The target is the growth inhibitor PemK from an unclassified member of the Betaproteobacteria, and the sequence used may be one domain of the protein. Its binding site combines a helix, short stretches of strand and the neighbouring loops.

Target sequence: MSLRRGDIVYVAVKGPYTTKPRPVVVVQATETLDLLESVTVCPITSVDLGALYVRVAITTGRRSGLDRDSWIMADKVVTVPRSALKLPPVGRLDVPELSQLEGALRTWLDL

Starting minibinder sequence: MSDDENFVNLDDPEEVASAVRFTTELTNRTIAMHDQGATMREKFETFEQAVAALKEMLRRRRAQ

In silico complex, binder last:
């Protein structure tokens, strides 16, 4: 399998003013990623900190593949077509980051 | 839900580091509250109080 839960990957975003790719983290169960044509993700931002209480911090570095400190938007769970992902992933969350994201999602979704 | 977008000065590395630590600690606290059965209202009140404290700390630092 080339894609796993916790991978950081860029998504091609089309819009009227920009097509700049955006980083997201895969939150869908790894075993389903080869079976389905869609992928459930959370966006990553380095600039929008308005809702600090639903953000999971990601430190910059080789593991993440990001060039600045960033935050996962755990309140913005979204599904995208698998074809919109720019493979291969640029990085992955480390274990503490993934664990915190899992807890944030349970908390946000009241599970 | 009322977002104070970009209260943290993203061009100031100390403010960014404070935001990273703060969001990590707040999220861990909120997860613990959830695991103990806290309501969503209680968790939101905790978020709002914590964010207000961060804003006050940053205001004081800037005034020095």
């Amino acid at each position: 399998m080339s894609l796993r839960r916790g991978d950081i990957v860029y998504v091609a975003v089309k819009g009227p003013y920009t097509t700049k790719p955006r980083p997201v983290v895969v939150v869908q169960a790894t075993e389903t990623l080869d079976l389905l044509e869609s992928v459930t993700v959370c966006p990553i931002t380095s600039v929008d900190l308005g809702a600090l209480y639903v953000r999971v911090a990601i430190t910059t570095g080789r593991r993440s593949g990001l060039d600045r400190d960033s935050w996962i938007m755990a309140d913005k769970v979204v599904t995208v077509p698998r074809s919109a992902l720019k493979l291969p992933p640029v990085g992955r969350l480390d274990v503490p980051e993934l664990s915190q994201l899992e807890g944030a999602l349970r908390t946000w979704l009241d599970l | 839900m009322s977002d104070d977008e970009n209260f943290v000065n993203l061009d100031d590395p100390e403010e960014v580091a404070s935001a990273v630590r703060f969001t990590t600690e707040l999220t861990n606290r909120t997860i613990a509250m959830h695991d103990q059965g806290a309501t969503m209202r209680e968790k939101f009140e905790t978020f709002e109080q914590a964010v207000a404290a961060l804003k006050e700390m940053l205001r004081r630092r800037r005034a020095q």

The site takes in target residues S46 to T59, R68 to W71, and Q100 to L111. The 64-residue binder faces it with an N-terminal loop and two helices. Each design below makes one binder edit and is compared with the parent sequence, meaning the best design up to that point. All structures and outcomes reflect a computational view of the interface rather than a laboratory measurement.

What does F to G at position 47 do? The edit is predicted to be helpful and joins the parent sequence. In the binder's second helix, F47 rests against target Y53, which glycine only grazes. Binder T23 also loses contact with target L52, and binder H34 with target R106. These losses do not explain the improvement.

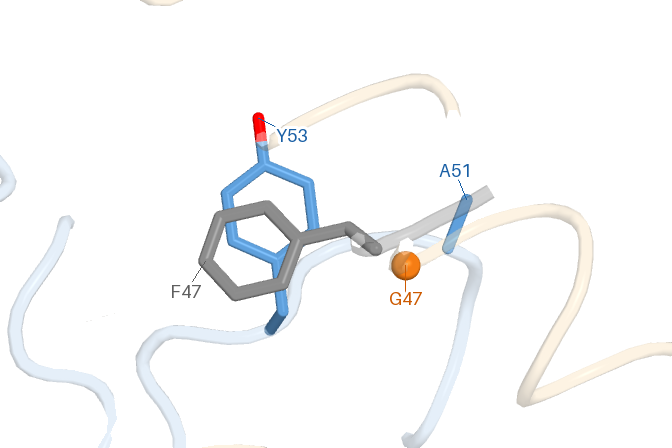
F to G at position 47, with the old side chain gray, the new residue orange, and target A51 and Y53 blue. Only one of the repeated predictions is pictured each time, with dashes for its possible hydrogen bonds; a bond that most other predictions lack is treated as absent in the text.

How does L to F at position 10 fare? It is expected to reduce affinity, so L10 stays. This loop leucine only brushes target S46, whereas phenylalanine lies against target S46, R68 and W71. The added contact brings no benefit, perhaps because the loop accommodates the ring poorly.

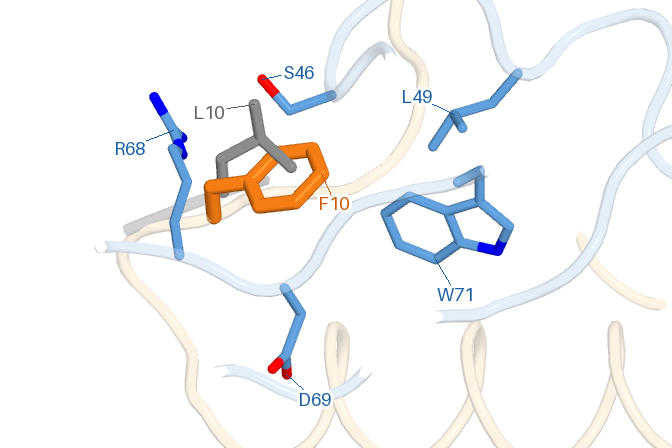
L to F at position 10, beside target S46, R68 and W71.

What about I to Y at position 31? This is predicted to be very harmful and is dropped. From the first helix, I31 sits over target G103, where the absence of a side chain lets helices approach closely. The tyrosine design cannot be placed reliably on the target, which suggests that the ring is too bulky here.

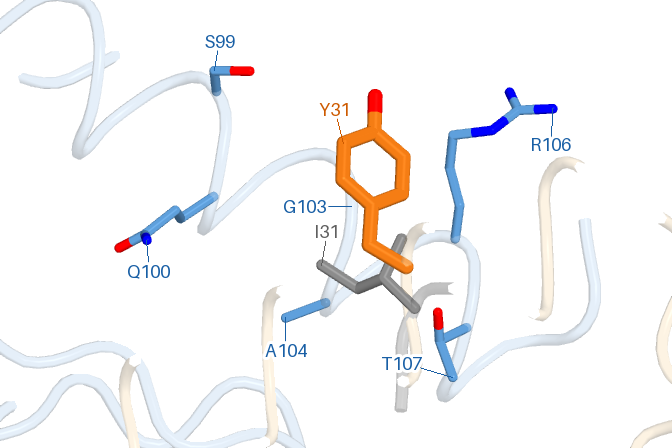
I to Y at position 31, near target Q100, G103, A104 and T107.

What follows from F to Y at position 44? Expected affinity is about the same, and the parent sequence keeps F44. Either ring reaches from the second helix to target Y53, so the extra hydroxyl seems to add little.

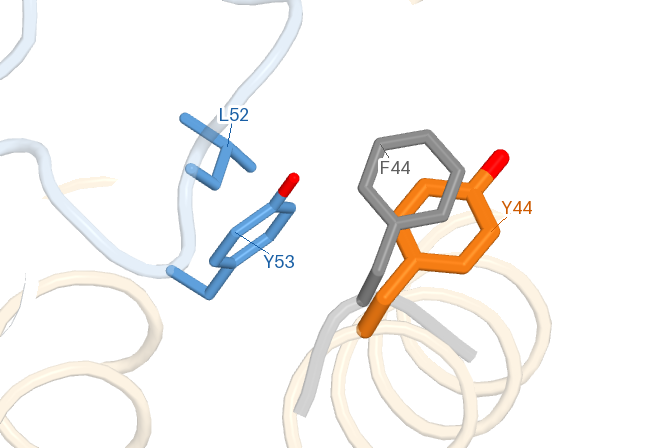
F to Y at position 44, with target L52 and Y53.

How does V to R at position 51 compare? It is predicted to be harmless, without a gain, and is not kept. Valine in the second helix skims target L49 and G50, while arginine hydrogen-bonds to their backbones and leans on G50. Contacts elsewhere are both gained and lost, possibly cancelling out.

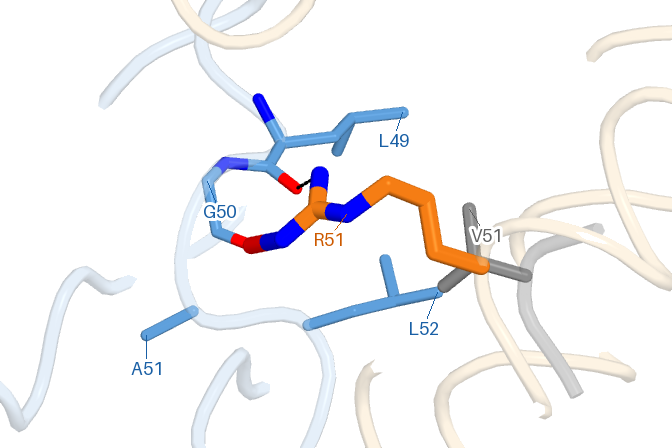
V to R at position 51, alongside target L49 to L52.

What happens with N to E at position 28? Affinity is expected to fall, so N28 remains. The asparagine, in the first helix, hydrogen-bonds to target Q100, which glutamate hardly contacts. Losing that bond is a plausible cause, since an amide can donate a hydrogen bond and a carboxylate cannot.

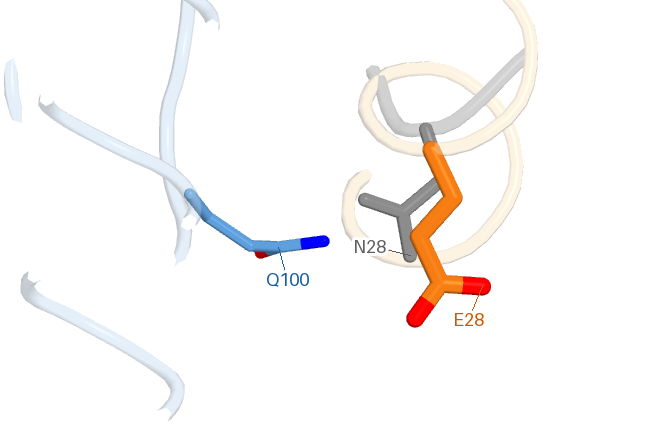
N to E at position 28, opposite target Q100.

And T to E at position 27? The edit is expected to reduce affinity sharply and is discarded. Binder T27, midway along the first helix, hydrogen-bonds to the backbone of target R55 and nestles against target Q100. With glutamate, no dependable binding arrangement emerges. A longer, charged side chain probably cannot fit so near the target backbone.

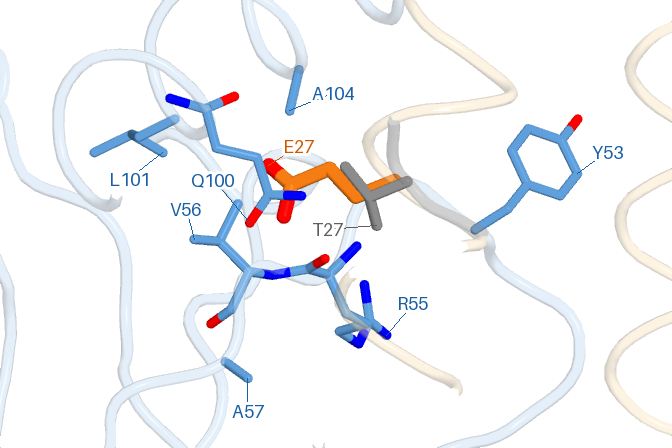
T to E at position 27, overlaid on the parent's pose, with target Y53, R55 and Q100.

What is the effect of N to V at position 6? It is predicted to be harmless but no better, so N6 stays. The loop asparagine lightly meets target S46, V47 and D48, and valine has similarly faint contact with target L49. Neither side chain appears to contribute much.

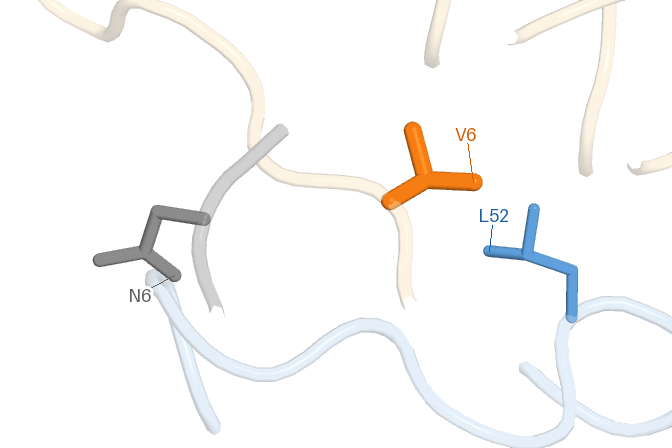
N to V at position 6, with the old binder overlaid on the new pose and target L52 shown.

What does N to E at position 6 do? Predicted affinity hardly moves, and the parent sequence stands. Glutamate trades asparagine's faint contacts for no consistent partner, although binder L10 gains contact with target W71 and binder T27 bonds to the backbone of target L52. Side-chain identity seems unimportant here.

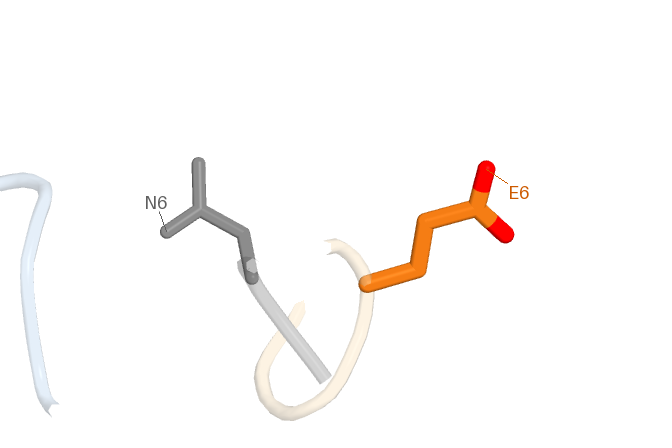
N to E at position 6, with the old binder overlaid on the new pose.

How does H to E at position 34 turn out? It is predicted to be severely harmful, and H34 is retained. Late in the first helix, the histidine lies against target T107 and D110 and hydrogen-bonds to the backbone of target L111. The glutamate design's placement is uncertain; it may lose these contacts and be repelled by the acidic D110.

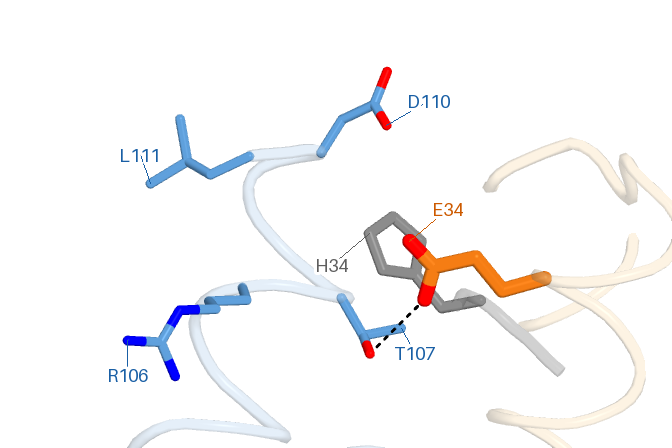
H to E at position 34, among target R106, T107, D110 and L111.

What comes of T to N at position 23? This edit is expected to reduce affinity and is left out. In the first helix, T23 contacts target R55, A57 and W71, hydrogen-bonding to W71. Asparagine keeps that bond and adds others to the backbones of target L52, R55 and A57. Burying a more polar group may cost more than those bonds repay.

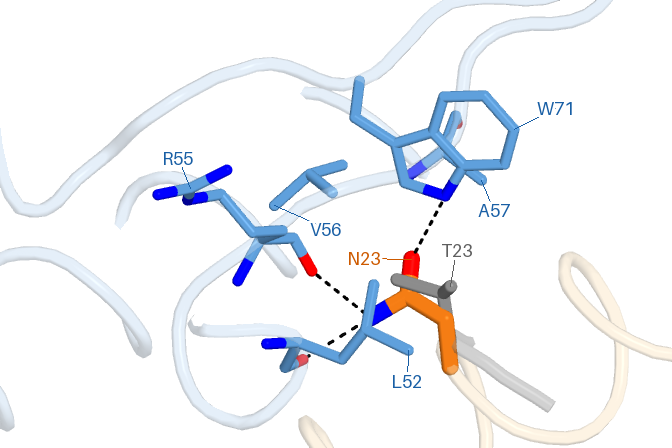
T to N at position 23, with target L52, R55, A57 and W71.

What about L to V at position 26? The design is predicted to bind about equally well, and L26 stays. Both side chains meet target Y53 from the first helix, so a smaller hydrophobic residue apparently suffices.

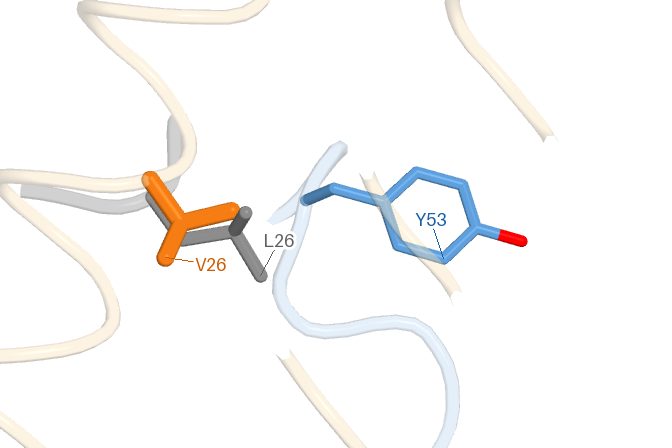
L to V at position 26, next to target Y53.

How does T to H at position 24 fare? It is predicted to be harmless, with no advantage, and is not adopted. Both first-helix residues hydrogen-bond through their backbone to target Q100. Histidine adds a side-chain bond to Q100 and contact with target A57, without evident benefit.

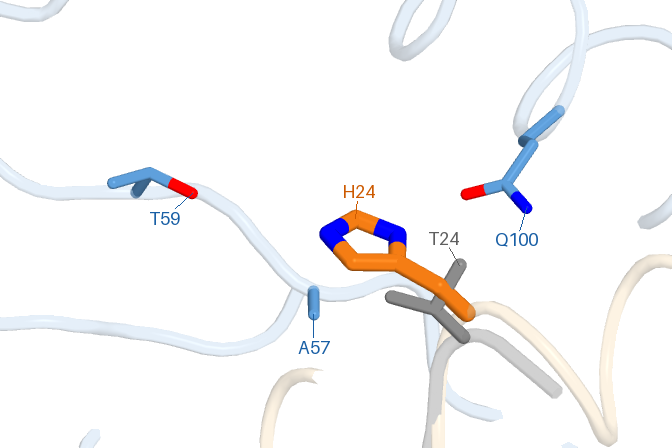
T to H at position 24, near target A57, T59 and Q100.

What happens with V to M at position 20? The edit is expected to enhance affinity, and M20 enters the parent sequence. From the first helix, valine covers target A57, D69 and W71. Methionine keeps these and extends to target I58 and T59, so its long, flexible side chain probably fills this strand surface better. Binder T27 also gains a hydrogen bond to the backbone of target L52.

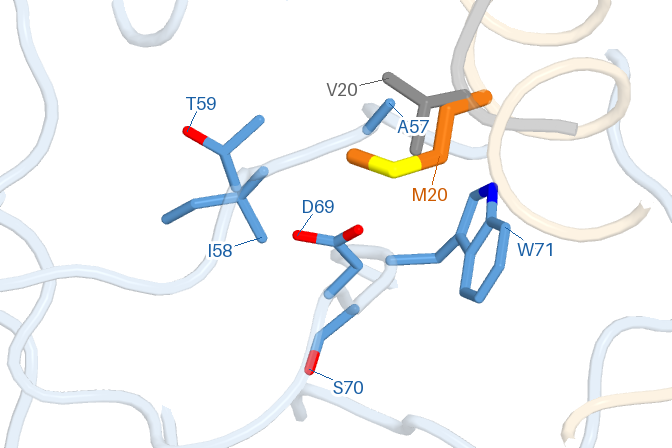
V to M at position 20, with target A57, I58, T59, D69 and W71.

And I to T at position 31? This is predicted to be harmful, so isoleucine remains. In the current parent, I31 spans target Q100, G103 and A104, while threonine reaches only G103, and some contacts elsewhere disappear. Taken with the tyrosine design, this suggests a need for a medium-sized hydrophobic side chain.

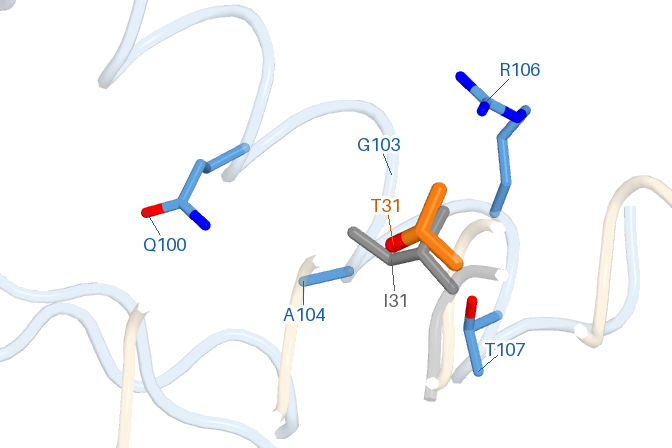
I to T at position 31, facing target Q100, G103 and A104.

What does L to F at position 54 do? It is expected to enhance affinity greatly and is carried forward. Either residue, in the second helix, only grazes target L52, so direct contact does not explain the gain. Elsewhere, binder N6 and V8 form backbone-to-backbone hydrogen bonds with target L49 and V47, respectively, and binder F7 settles against V47. The ring may indirectly help position the binder's loop for this strand-like pairing.

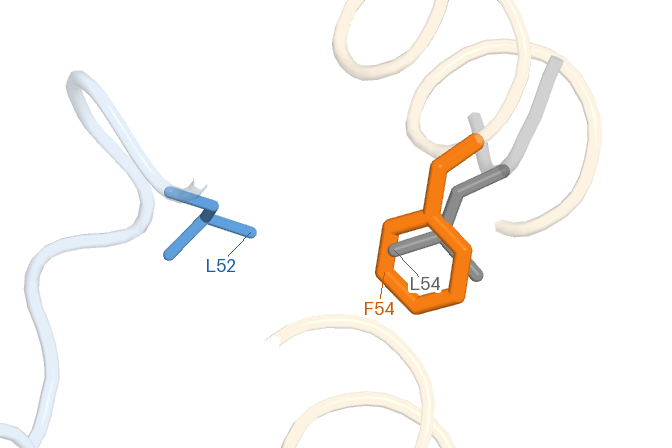
L to F at position 54, beside target L52.

How does L to F at position 58 compare? The edit is predicted to be very harmful and is not kept. Leucine, late in the second helix, just reaches target L49, while phenylalanine has no lasting target partner. The binder loop loses its backbone bonds to target V47 and L49, and binder F7 shifts from V47 to L49. Added bulk here may displace the loop.

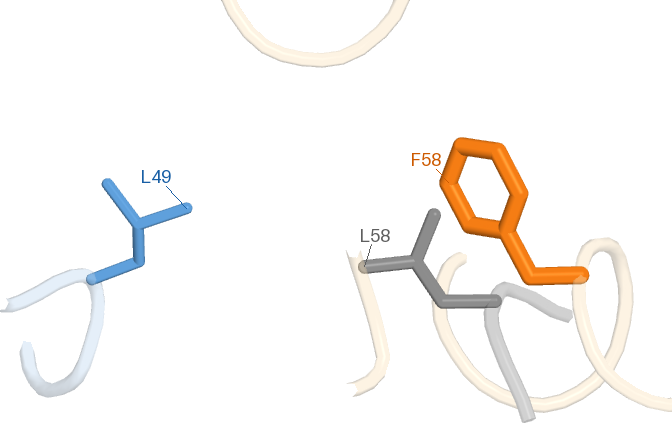
L to F at position 58, near target L49.

The best design overall combines F to G at position 47, V to M at position 20 and L to F at position 54, and is predicted to bind far better than the starting design.

Final sequence: MSDDENFVNLDDPEEVASAMRFTTELTNRTIAMHDQGATMREKFETGEQAVAAFKEMLRRRRAQ

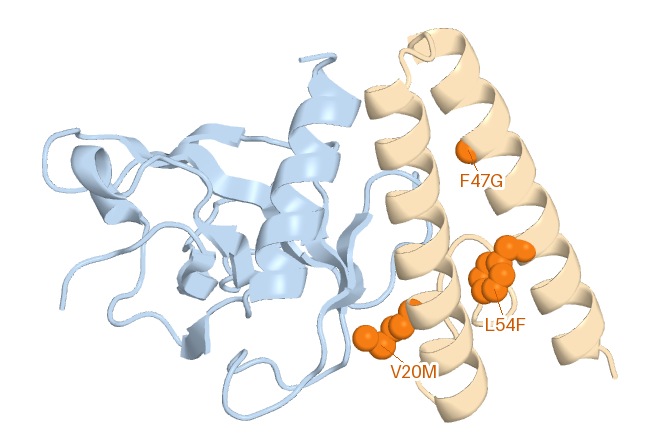
The final complex, with the target pale blue, the binder pale orange and the side chains that differ from the start as orange spheres.

Against PemK, the predictions favor an interface carried by the binder's first helix. It needs a long hydrophobic side chain at position 20 over target A57 to T59 and W71, and a medium one at 31 over target G103. Compact threonines suit 23 and 27, bonding to target W71 and the target backbone around R55. Asparagine at 28 serves target Q100, and histidine at 34 meets target T107, D110 and L111.

They also favor glycine at binder position 47 and phenylalanine at 54, together with backbone pairing between the binder loop and target V47 and L49. Binder positions 6, 24, 26, 44 and 51 tolerate the alternatives tried. The choices to avoid are glutamate at 27, 28 or 34, tyrosine or threonine at 31, asparagine at 23, and phenylalanine at 10 or 58.